Side-chain changes in a nanobody against a Streptomyces LysR substrate-binding domain-containing protein

The binder covers a largely hydrophobic surface on its target, a LysR substrate-binding domain-containing protein from Streptomyces. Helical tryptophans and alanines form one part of this surface, aliphatic side chains on strands form another, and nearby loops supply arginines. The binder is a nanobody of 117 residues. All structures and binding effects here are model predictions, so experiments might show something different.

Target sequence: MAHMLAEDDQVVIRLAWWERAAARRGDVRVPLAAVRRVTVEPDWWRALRGIQESGICVPGALCLGTRRHQAGKDFAAIRPGRPVVCIELWSSTPFRLLAVSARDDVEAEAAAGLFRRVAPRIDASTPWRQPLPVPDESE

Starting binder sequence: EVQLVESGGGLVQPGGSLTLSCAASGFTVSDNLMAWYRQAPGKKRELVAYIMPDGFTGYMKSVKGRFTISRDNAKNSVYLQMNSLRAEDTAVYYCAAFDFRTARMYWGQGTLVTVSS

The two are predicted to dock like this:
């Protein structure tokens, strides 16, 4: 199963052998310095942007590969029904977004926390406009 | 030539059980994604369950806890154990295989499951 790790100042998406075969590529590597924002998307379909350019999409089971949209390309390794770790990238990389499913929310938040800690150029800005308030559990 | 042959369909009462079998030839089940799909009349074909080469399985929400996908590598076969069957499970069930090396999807002919009193 595809998973994200930090290695040699890079974000690495390590692919299993069948994932490399299906995507027709090796592991995905981008510099940690290219990481702009890391989020956890609980609604897996929101992390699938654009249309499939390469790789596979097996309905209900797996979407794996490169997806193309107006702003560029994303890499997705998404299993429906799982939370998705989303890494938004600054410019100058082949991808705008890396989206990889985690096993559960705990694993997803742990991975997101790791990348936020080790990525040197995280965008700290907060939108000045926010969605309508939601009743929340936190405060 | 890749062939997938389903068997085990039939008429069963609500609450009953059935085991579907899919025998594969020209294709190694343990190296690829194997899946069961179903199609009820007038509805779109939907994924029921799948199994990955590493043994990871997935199920659609309405069958989780009632259905179990498994495989037997020695017999090059995949199974769907269906328990606590309901009328809404009535459909033609298809064995499907996705070959990761060629990116091709293969389908069986289907086997009918009817759940009725």
């Amino acid at each position: 199963m595809a998973h994200m790790l930090a290695e040699d100042d890079q974000v690495v998406i390590r692919l299993a052998w069948w994932e490399r075969a299906a995507a027709r590529r090796g592991d995905v590597r981008v510099p940690l310095a290219a990481v702009r924002r890391v989020t956890v998307e609980p609604d897996w379909w929101r992390a699938l942007r654009g249309i499939q350019e390469s790789g596979i999409c097996v309905p209900g089971a797996l979407c794996l590969g490169t997806r193309r949209h107006q702003a560029g390309k994303d890499f997705a390794a998404i299993r429906p029904g799982r939370p998705v770790v989303c890494i938004e990238l600054w410019s100058s990389t082949p991808f705008r977004l890396l989206a990889v499913s985690a096993r559960d929310d705990v694993e997803a938040e742990a991975a997101a926390g790791l990348f936020r800690r080790v990525a040197p150029r995280i965008d700290a800005s907060t939108p000045w406009r926010q969605p309508l308030p939601v009743p929340d559990e936190s405060e | 030539e890749v062939q997938l042959v389903e068997s085990g369909g039939g008429l069963v009462q609500p609450g009953g059980s059935l085991t579907l079998s899919c025998a594969a030839s020209g294709f190694t089940v343990s190296d690829n994604l194997m899946a069961w799909y179903r199609q009820a009349p007038g509805k779109k074909r939907e994924l029921v369950a799948y199994i990955m080469p590493d043994g990871f399985t997935g199920y659609m929400k309405s069958v989780k806890g009632r259905f179990t996908i498994s495989r037997d590598n020695a017999k090059n076969s995949v199974y769907l154990q269906m328990n606590s069957l309901r009328a809404e499970d009535t459909a033609v069930y298809y064995c499907a295989a996705f070959d990761f090396r060629t990116a091709r999807m293969y389908w069986g002919q289907g086997t009918l499951v009817t759940v009725s009193s």

Residues are numbered sequentially along each chain, without an antibody numbering scheme. Every change is in the binder, and each variant is compared with the parent sequence, meaning the best design up to that point.

1. Asp31→Ile replaces a CDR1 residue that rests against target Trp17. The change is expected to lower affinity for the target, and the parent sequence stays. The variant has no reliably modelled pose, so its contacts are unknown. A small polar side chain may suit this loop position better than a branched hydrophobic one, even beside a tryptophan.

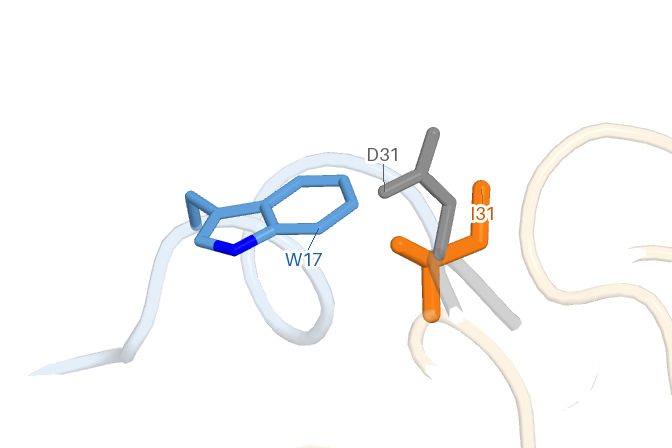
Asp31→Ile beside target Trp17, with the old side chain in gray, the new one in orange and target residues in blue. These views use one predicted model apiece and draw its polar contacts as dashes; the text follows the consensus of the predictions, so the two can differ.

2. Arg101→Gly removes a CDR3 side chain at a position that contacts target Trp17 and forms a backbone hydrogen bond with target Arg24. With the parent sequence as the baseline, the change lowers predicted affinity and is dropped. The binder can no longer be placed with confidence. Glycine can still make backbone hydrogen bonds, so the cost may come from a more flexible loop or from lost side-chain packing.

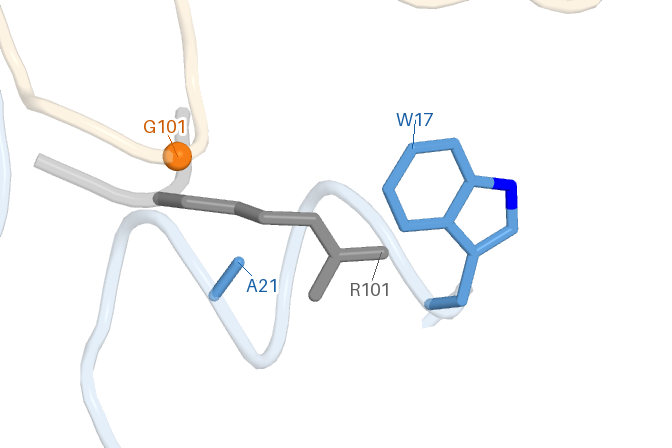
Arg101→Gly with target Trp17 and Ala21.

3. Pro53→Met alters a CDR2 residue whose ring lies against target Trp18. Relative to the parent sequence, it weakens the modelled association and is not kept. How this variant sits on the target is uncertain. Proline restricts the backbone and plausibly holds the CDR2 turn in a shape that a long, flexible methionine does not maintain.

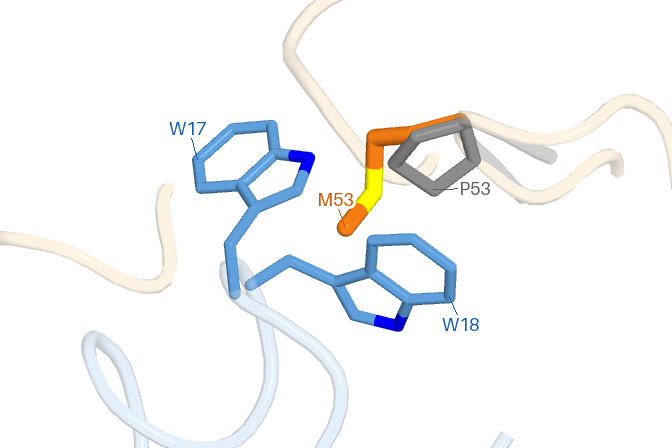
Pro53→Met, laid onto the parent's pose, with target Trp17 and Trp18.

4. Phe56→Ile and Phe98→Glu are made together. Phe56 in CDR2 touches target Met1, Arg79 and Arg82, while Phe98 in CDR3 covers target Ile56 and Val58. The variant is predicted to perform worse than the parent sequence, and neither change is kept. No dependable pose emerges. A charge against aliphatic residues could be costly, as could the loss of a ring beside arginines, but the two effects cannot be separated.

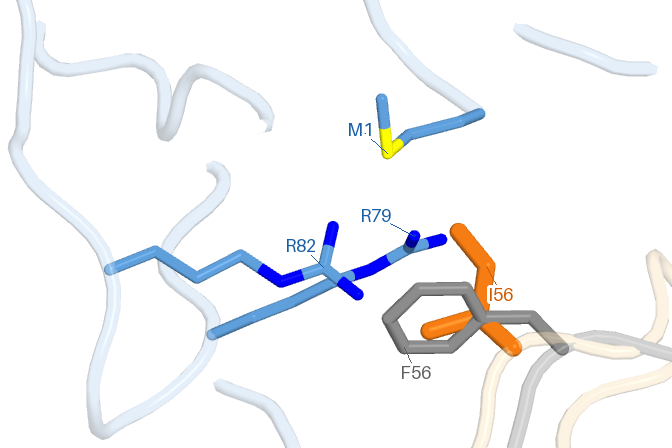
Phe56→Ile with target Met1, Arg79 and Arg82.

5. Phe98→Ile and Phe100→Trp both fall in CDR3. Phe98 contacts target Ile56 and Val58, and Phe100 bridges target Trp18, Ala22 and Ile56. Under these changes the interface is expected to become weaker, so the parent sequence stands. The new contacts cannot be assigned with confidence. Both replacements are hydrophobic, which suggests that shape matters at one or both positions.

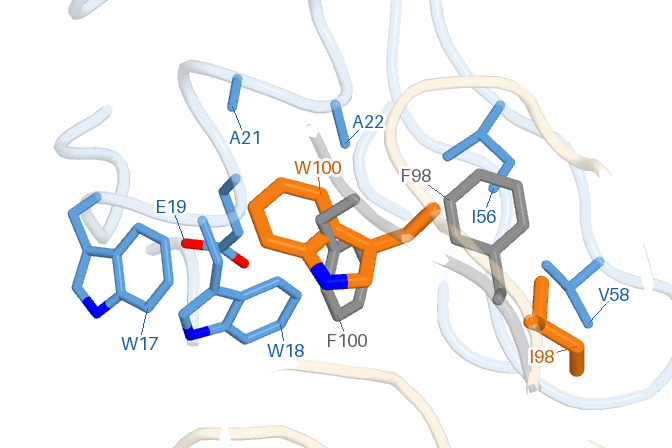
Phe98→Ile and Phe100→Trp with target residues including Trp18, Ala22, Ile56 and Val58.

6. Phe100→Pro changes only the CDR3 residue lying among target Trp18, Ala22 and Ile56. It is expected to lower affinity and is discarded. The modelled complex has no well-defined arrangement. Proline lacks the reach of a phenyl ring and constrains the backbone, so it probably cannot span the target's helix and strand in the same way.

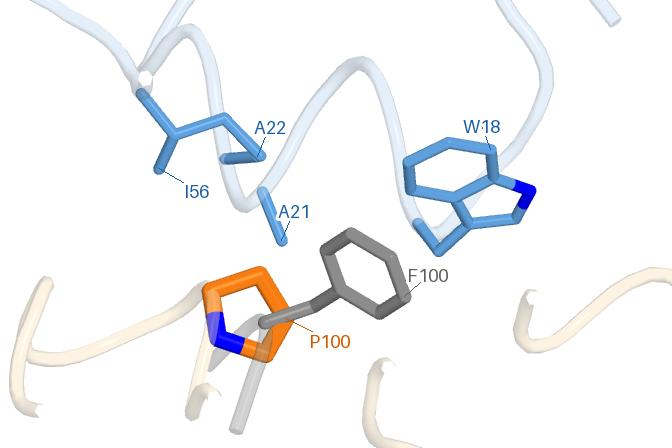
Phe100→Pro with target Trp18, Ala21, Ala22 and Ile56.

7. Met52→Leu exchanges a CDR2 side chain that leans on target Trp18. With the parent sequence as the baseline, predicted affinity rises greatly, and this variant becomes the new parent. Leu52 keeps the contact with target Trp18 and also reaches target Arg79. Leucine is branched and has fewer rotatable bonds than methionine, so it may fill this space more snugly while giving up less freedom on binding.

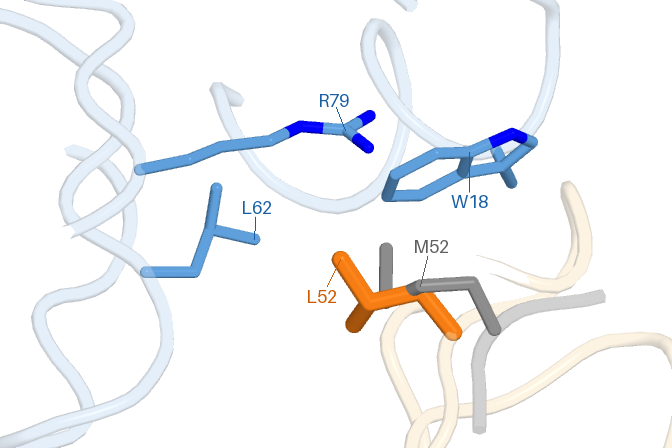
Met52→Leu with target Trp18, Leu62 and Arg79.

8. Phe56→Tyr adds a hydroxyl to the CDR2 ring that now lies against target Arg79 and Arg82. Relative to the parent sequence, it weakens the computed association, so Phe56 stays. Tyr56 keeps both contacts and adds a hydrogen bond to target Arg82, while binder Asp54 comes to touch target Trp18. These contacts do not explain the loss, though an exposed hydrogen bond often gains little because it replaces bonds to water.

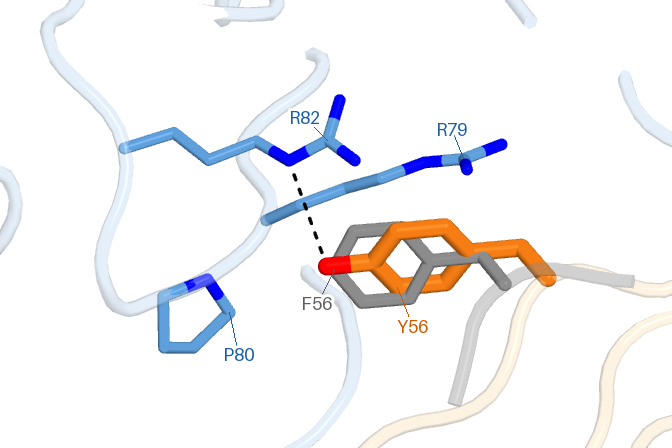
Phe56→Tyr with target Arg79, Pro80 and Arg82.

9. Phe98→Met replaces a CDR3 ring that, in the current parent, contacts only target Ile56. The variant is predicted to perform better than the parent sequence, and Met98 is carried forward with Leu52. Methionine touches both Ile56 and Val58 of the target, and binder Asp54 gains contact with target Trp18. A slimmer aliphatic chain may follow these branched strand residues more easily than a rigid ring does.

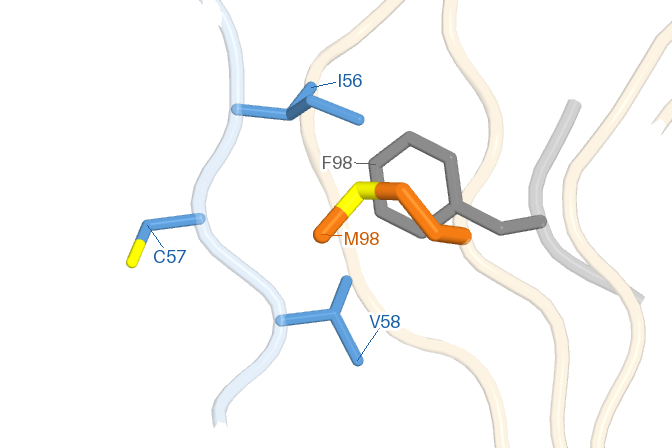
Phe98→Met with target Ile56, Cys57 and Val58.

10. Met98→Leu puts a branched side chain where methionine spans target Ile56 and Val58. Under this change the modelled interface becomes neither appreciably stronger nor weaker, and Met98 is retained. Leu98 only grazes those two residues. Elsewhere, binder Asp54 forms a hydrogen bond to the backbone of target Met1, and binder Phe56 meets target Arg79. Those gains may offset looser packing, or a medium-sized nonpolar residue may simply be enough here.

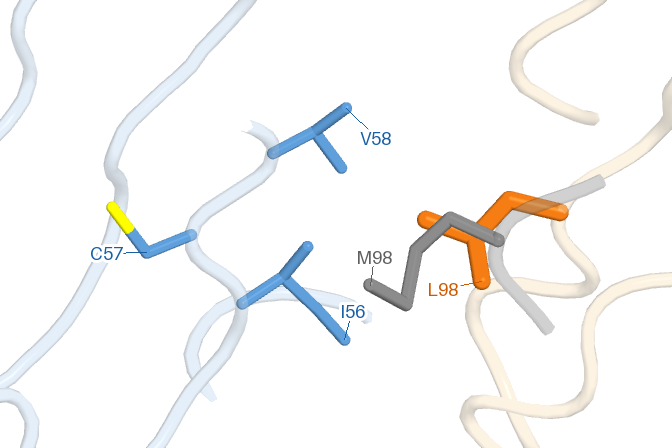
Met98→Leu with target Ile56, Cys57 and Val58.

11. Phe100→Tyr adds a hydroxyl to the CDR3 ring seated against target Trp18, Ala22 and Ile56. This is expected to lower affinity sharply, and Phe100 remains. The variant yields no trustworthy pose. Since the hydroxyl is the only difference, the likely reason is that the tip of the ring sits in a tight, nonpolar space without room or a partner for a polar group.

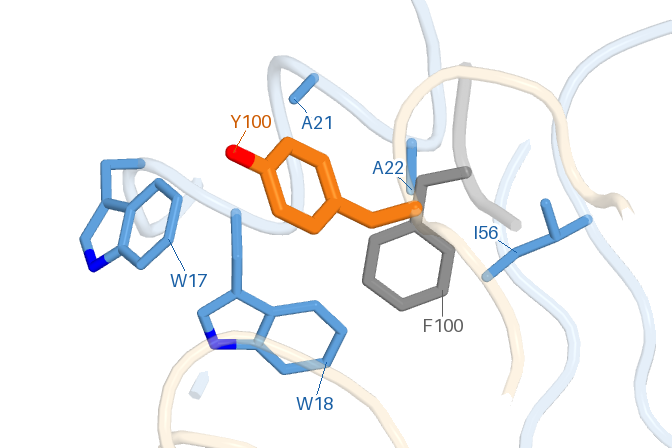
Phe100→Tyr with target Trp17, Trp18, Ala21, Ala22 and Ile56.

12. Arg101→Glu and Met105→Arg rearrange the charges of CDR3. In the parent, Arg101 has a backbone hydrogen bond to target Arg24, and Met105 just brushes target Val58. Together the changes keep predicted affinity near the parent's baseline, and neither is adopted. Glu101 preserves the hydrogen bond, and Arg105 lightly touches target Val58 and Pro59. Binder Phe56 also picks up target Arg79, and binder Phe100 picks up target Ala21. A bond made through the backbone could explain why position 101 accepts a charge reversal, although the two changes might also cancel.

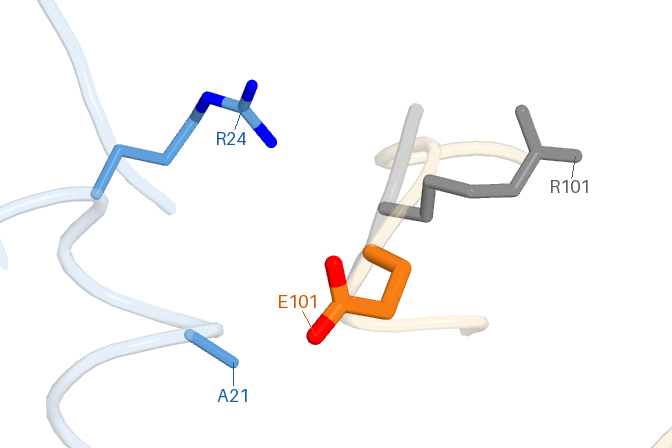
Arg101→Glu with target Ala21 and Arg24.

13. Leu33→Tyr enlarges the CDR1 residue that sits on target Val58. Relative to the parent sequence, it greatly weakens the predicted association and is rejected. Tyr33 still lies against target Val58, and binder Phe56 gains contact with target Arg79, so the contacts alone do not account for the result. The larger ring and its hydroxyl may fit poorly in a nonpolar space that accommodates leucine.

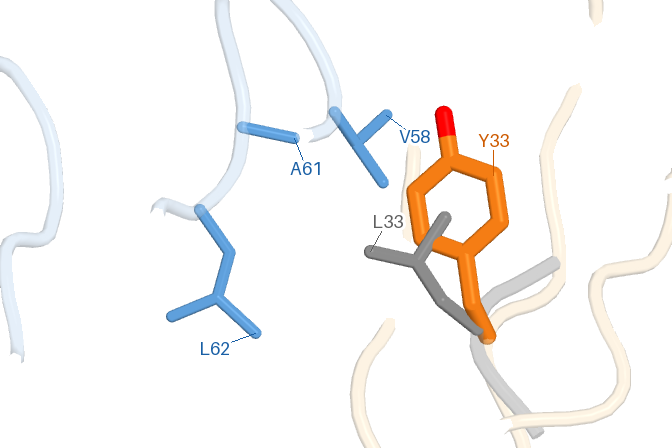
Leu33→Tyr with target Val58, Ala61 and Leu62.

14. Asp99→Ile and Arg101→Phe replace two charged CDR3 residues with hydrophobic ones. Asp99 has no persistent contact with the target, while Arg101 makes the backbone hydrogen bond to target Arg24. The variant is predicted to perform better than the parent sequence, and both changes are carried forward. Ile99 likewise has no lasting target contact, and Phe101 keeps the hydrogen bond. The new contacts belong to neighbours, with binder Phe100 reaching target Ala21 and binder Met105 settling on target Val58. The pair may act by adjusting the shape of the loop, and neither change can be credited alone.

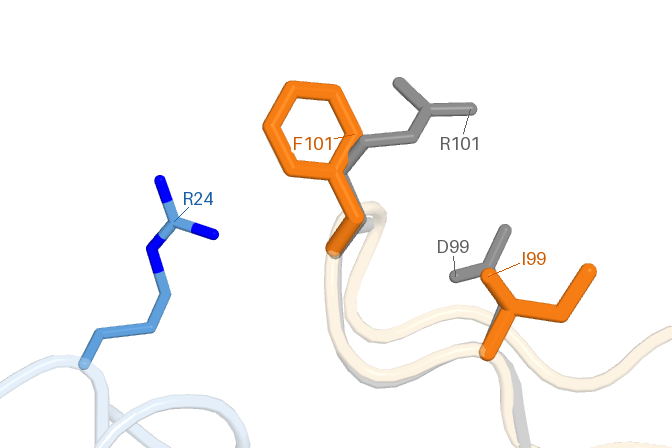
Asp99→Ile and Arg101→Phe with target Arg24.

15. Pro53→Ile and Met98→Tyr alter CDR2 and CDR3 at once. Pro53 touches target Trp18, and Met98 lies across target Ile56 and Val58. Under these changes the interface is expected to become much weaker, and both are dropped. The binder's position is too uncertain to assign contacts. Either change could contribute, since replacing Pro53 is unfavorable in variant 3 and an aromatic ring at position 98 ranks below methionine in variant 9.

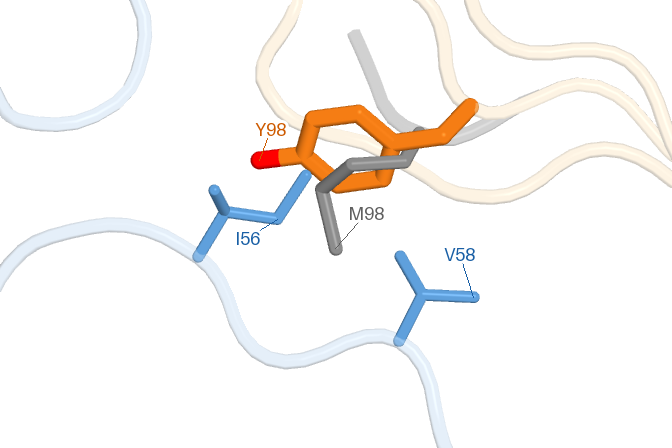
Met98→Tyr with target Ile56 and Val58.

16. Met98→Asp places a short acidic side chain where methionine contacts target Ile56 and Val58. The change is expected to lower affinity substantially, so the parent sequence is unchanged. Asp98 still touches target Ile56 but loses target Val58, while binder Phe100 gains a backbone hydrogen bond to target Arg24. Stripping water from a carboxylate against a hydrophobic strand probably costs much more than that bond returns.

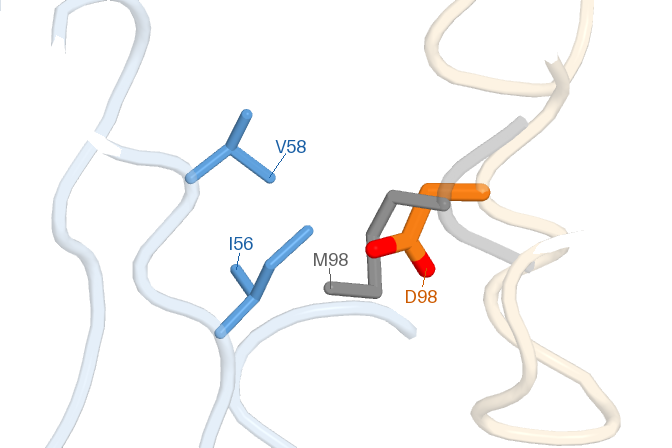
Met98→Asp with target Ile56 and Val58.

17. Leu33→Gln introduces an amide at the CDR1 position resting on target Val58. With the parent sequence as the baseline, computed affinity falls steeply, and Leu33 stays. Gln33 makes only glancing contact with target Val58, Ala61 and Leu62. Taken with the tyrosine variant, this suggests that the site favors a compact, fully nonpolar side chain.

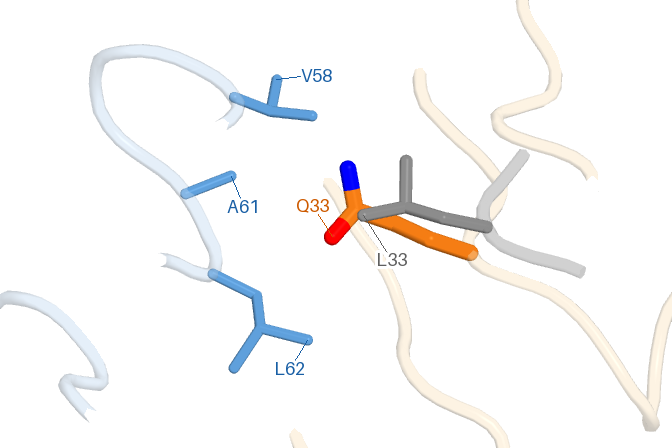
Leu33→Gln with target Val58, Ala61 and Leu62.

18. Tyr50→Phe and Phe100→Lys are made together. Tyr50 in CDR2 lies against target Ala61 and forms a hydrogen bond with its backbone, while Phe100 contacts target Trp18, Ala21, Ala22 and Ile56. Relative to the parent sequence, the pair greatly weakens the predicted association and is not kept. No reliable binding geometry is found. A charge in place of Phe100 is a plausible cause, given the other results at that position, but losing the Tyr50 hydroxyl may also matter.

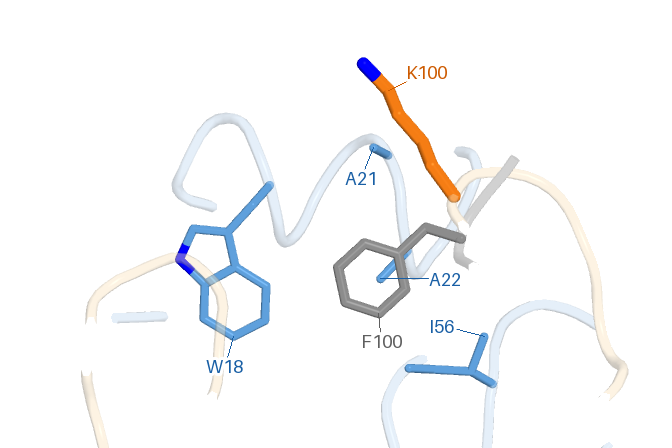
Phe100→Lys, laid onto the parent's pose, with target Trp18, Ala21, Ala22 and Ile56.

The best design overall is variant 14, which carries Met52→Leu, Phe98→Met, Asp99→Ile and Arg101→Phe. It ranks far above the starting design in the predictions, and its interface is modelled with confidence.

Final binder sequence: EVQLVESGGGLVQPGGSLTLSCAASGFTVSDNLMAWYRQAPGKKRELVAYILPDGFTGYMKSVKGRFTISRDNAKNSVYLQMNSLRAEDTAVYYCAAMIFFTARMYWGQGTLVTVSS

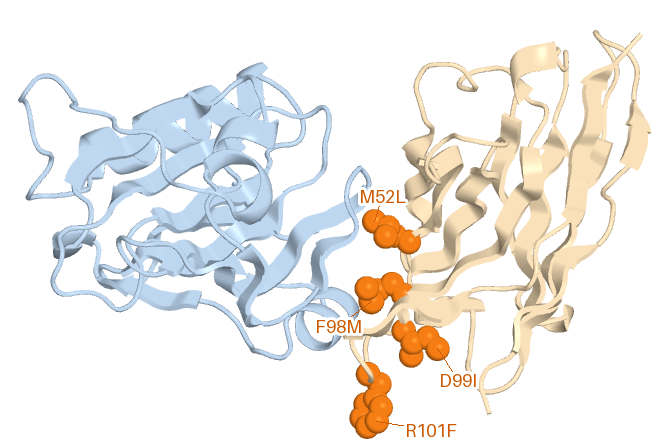
The whole final complex, with the target in pale blue, the binder in pale orange and the side chains that differ from the start as orange spheres.

The predictions favor a binder that covers the target's helix and strands with closely fitted nonpolar side chains. Binder Phe100 links the two, touching target Trp18, Ala21, Ala22 and Ile56, and every variant that replaces it ranks lower. Around target Trp18, the preferred binder residues are leucine at 52 and proline at 53, joined by Asp54, which also forms a salt bridge with target Arg79. Binder Asp31 is favored over isoleucine beside target Trp17, and binder Phe56 over tyrosine beside target Arg82.

Over target Ile56 and Val58, the predictions favor medium-sized nonpolar residues, with leucine at binder position 33 and methionine or leucine at 98. Binder Met105 adds contact with target Val58, while binder Leu47 and Tyr50 cover the area around target Ala61, although none of these three is changed alone. Binder position 101 holds target Arg24 through the backbone and appears to accept varied side chains, with phenylalanine ranking best in company with Ile99. The changes to avoid are polar or charged groups at 33, 98 and 100, extra bulk at those positions, and changes likely to loosen the loops, such as glycine at 101 or the loss of Pro53.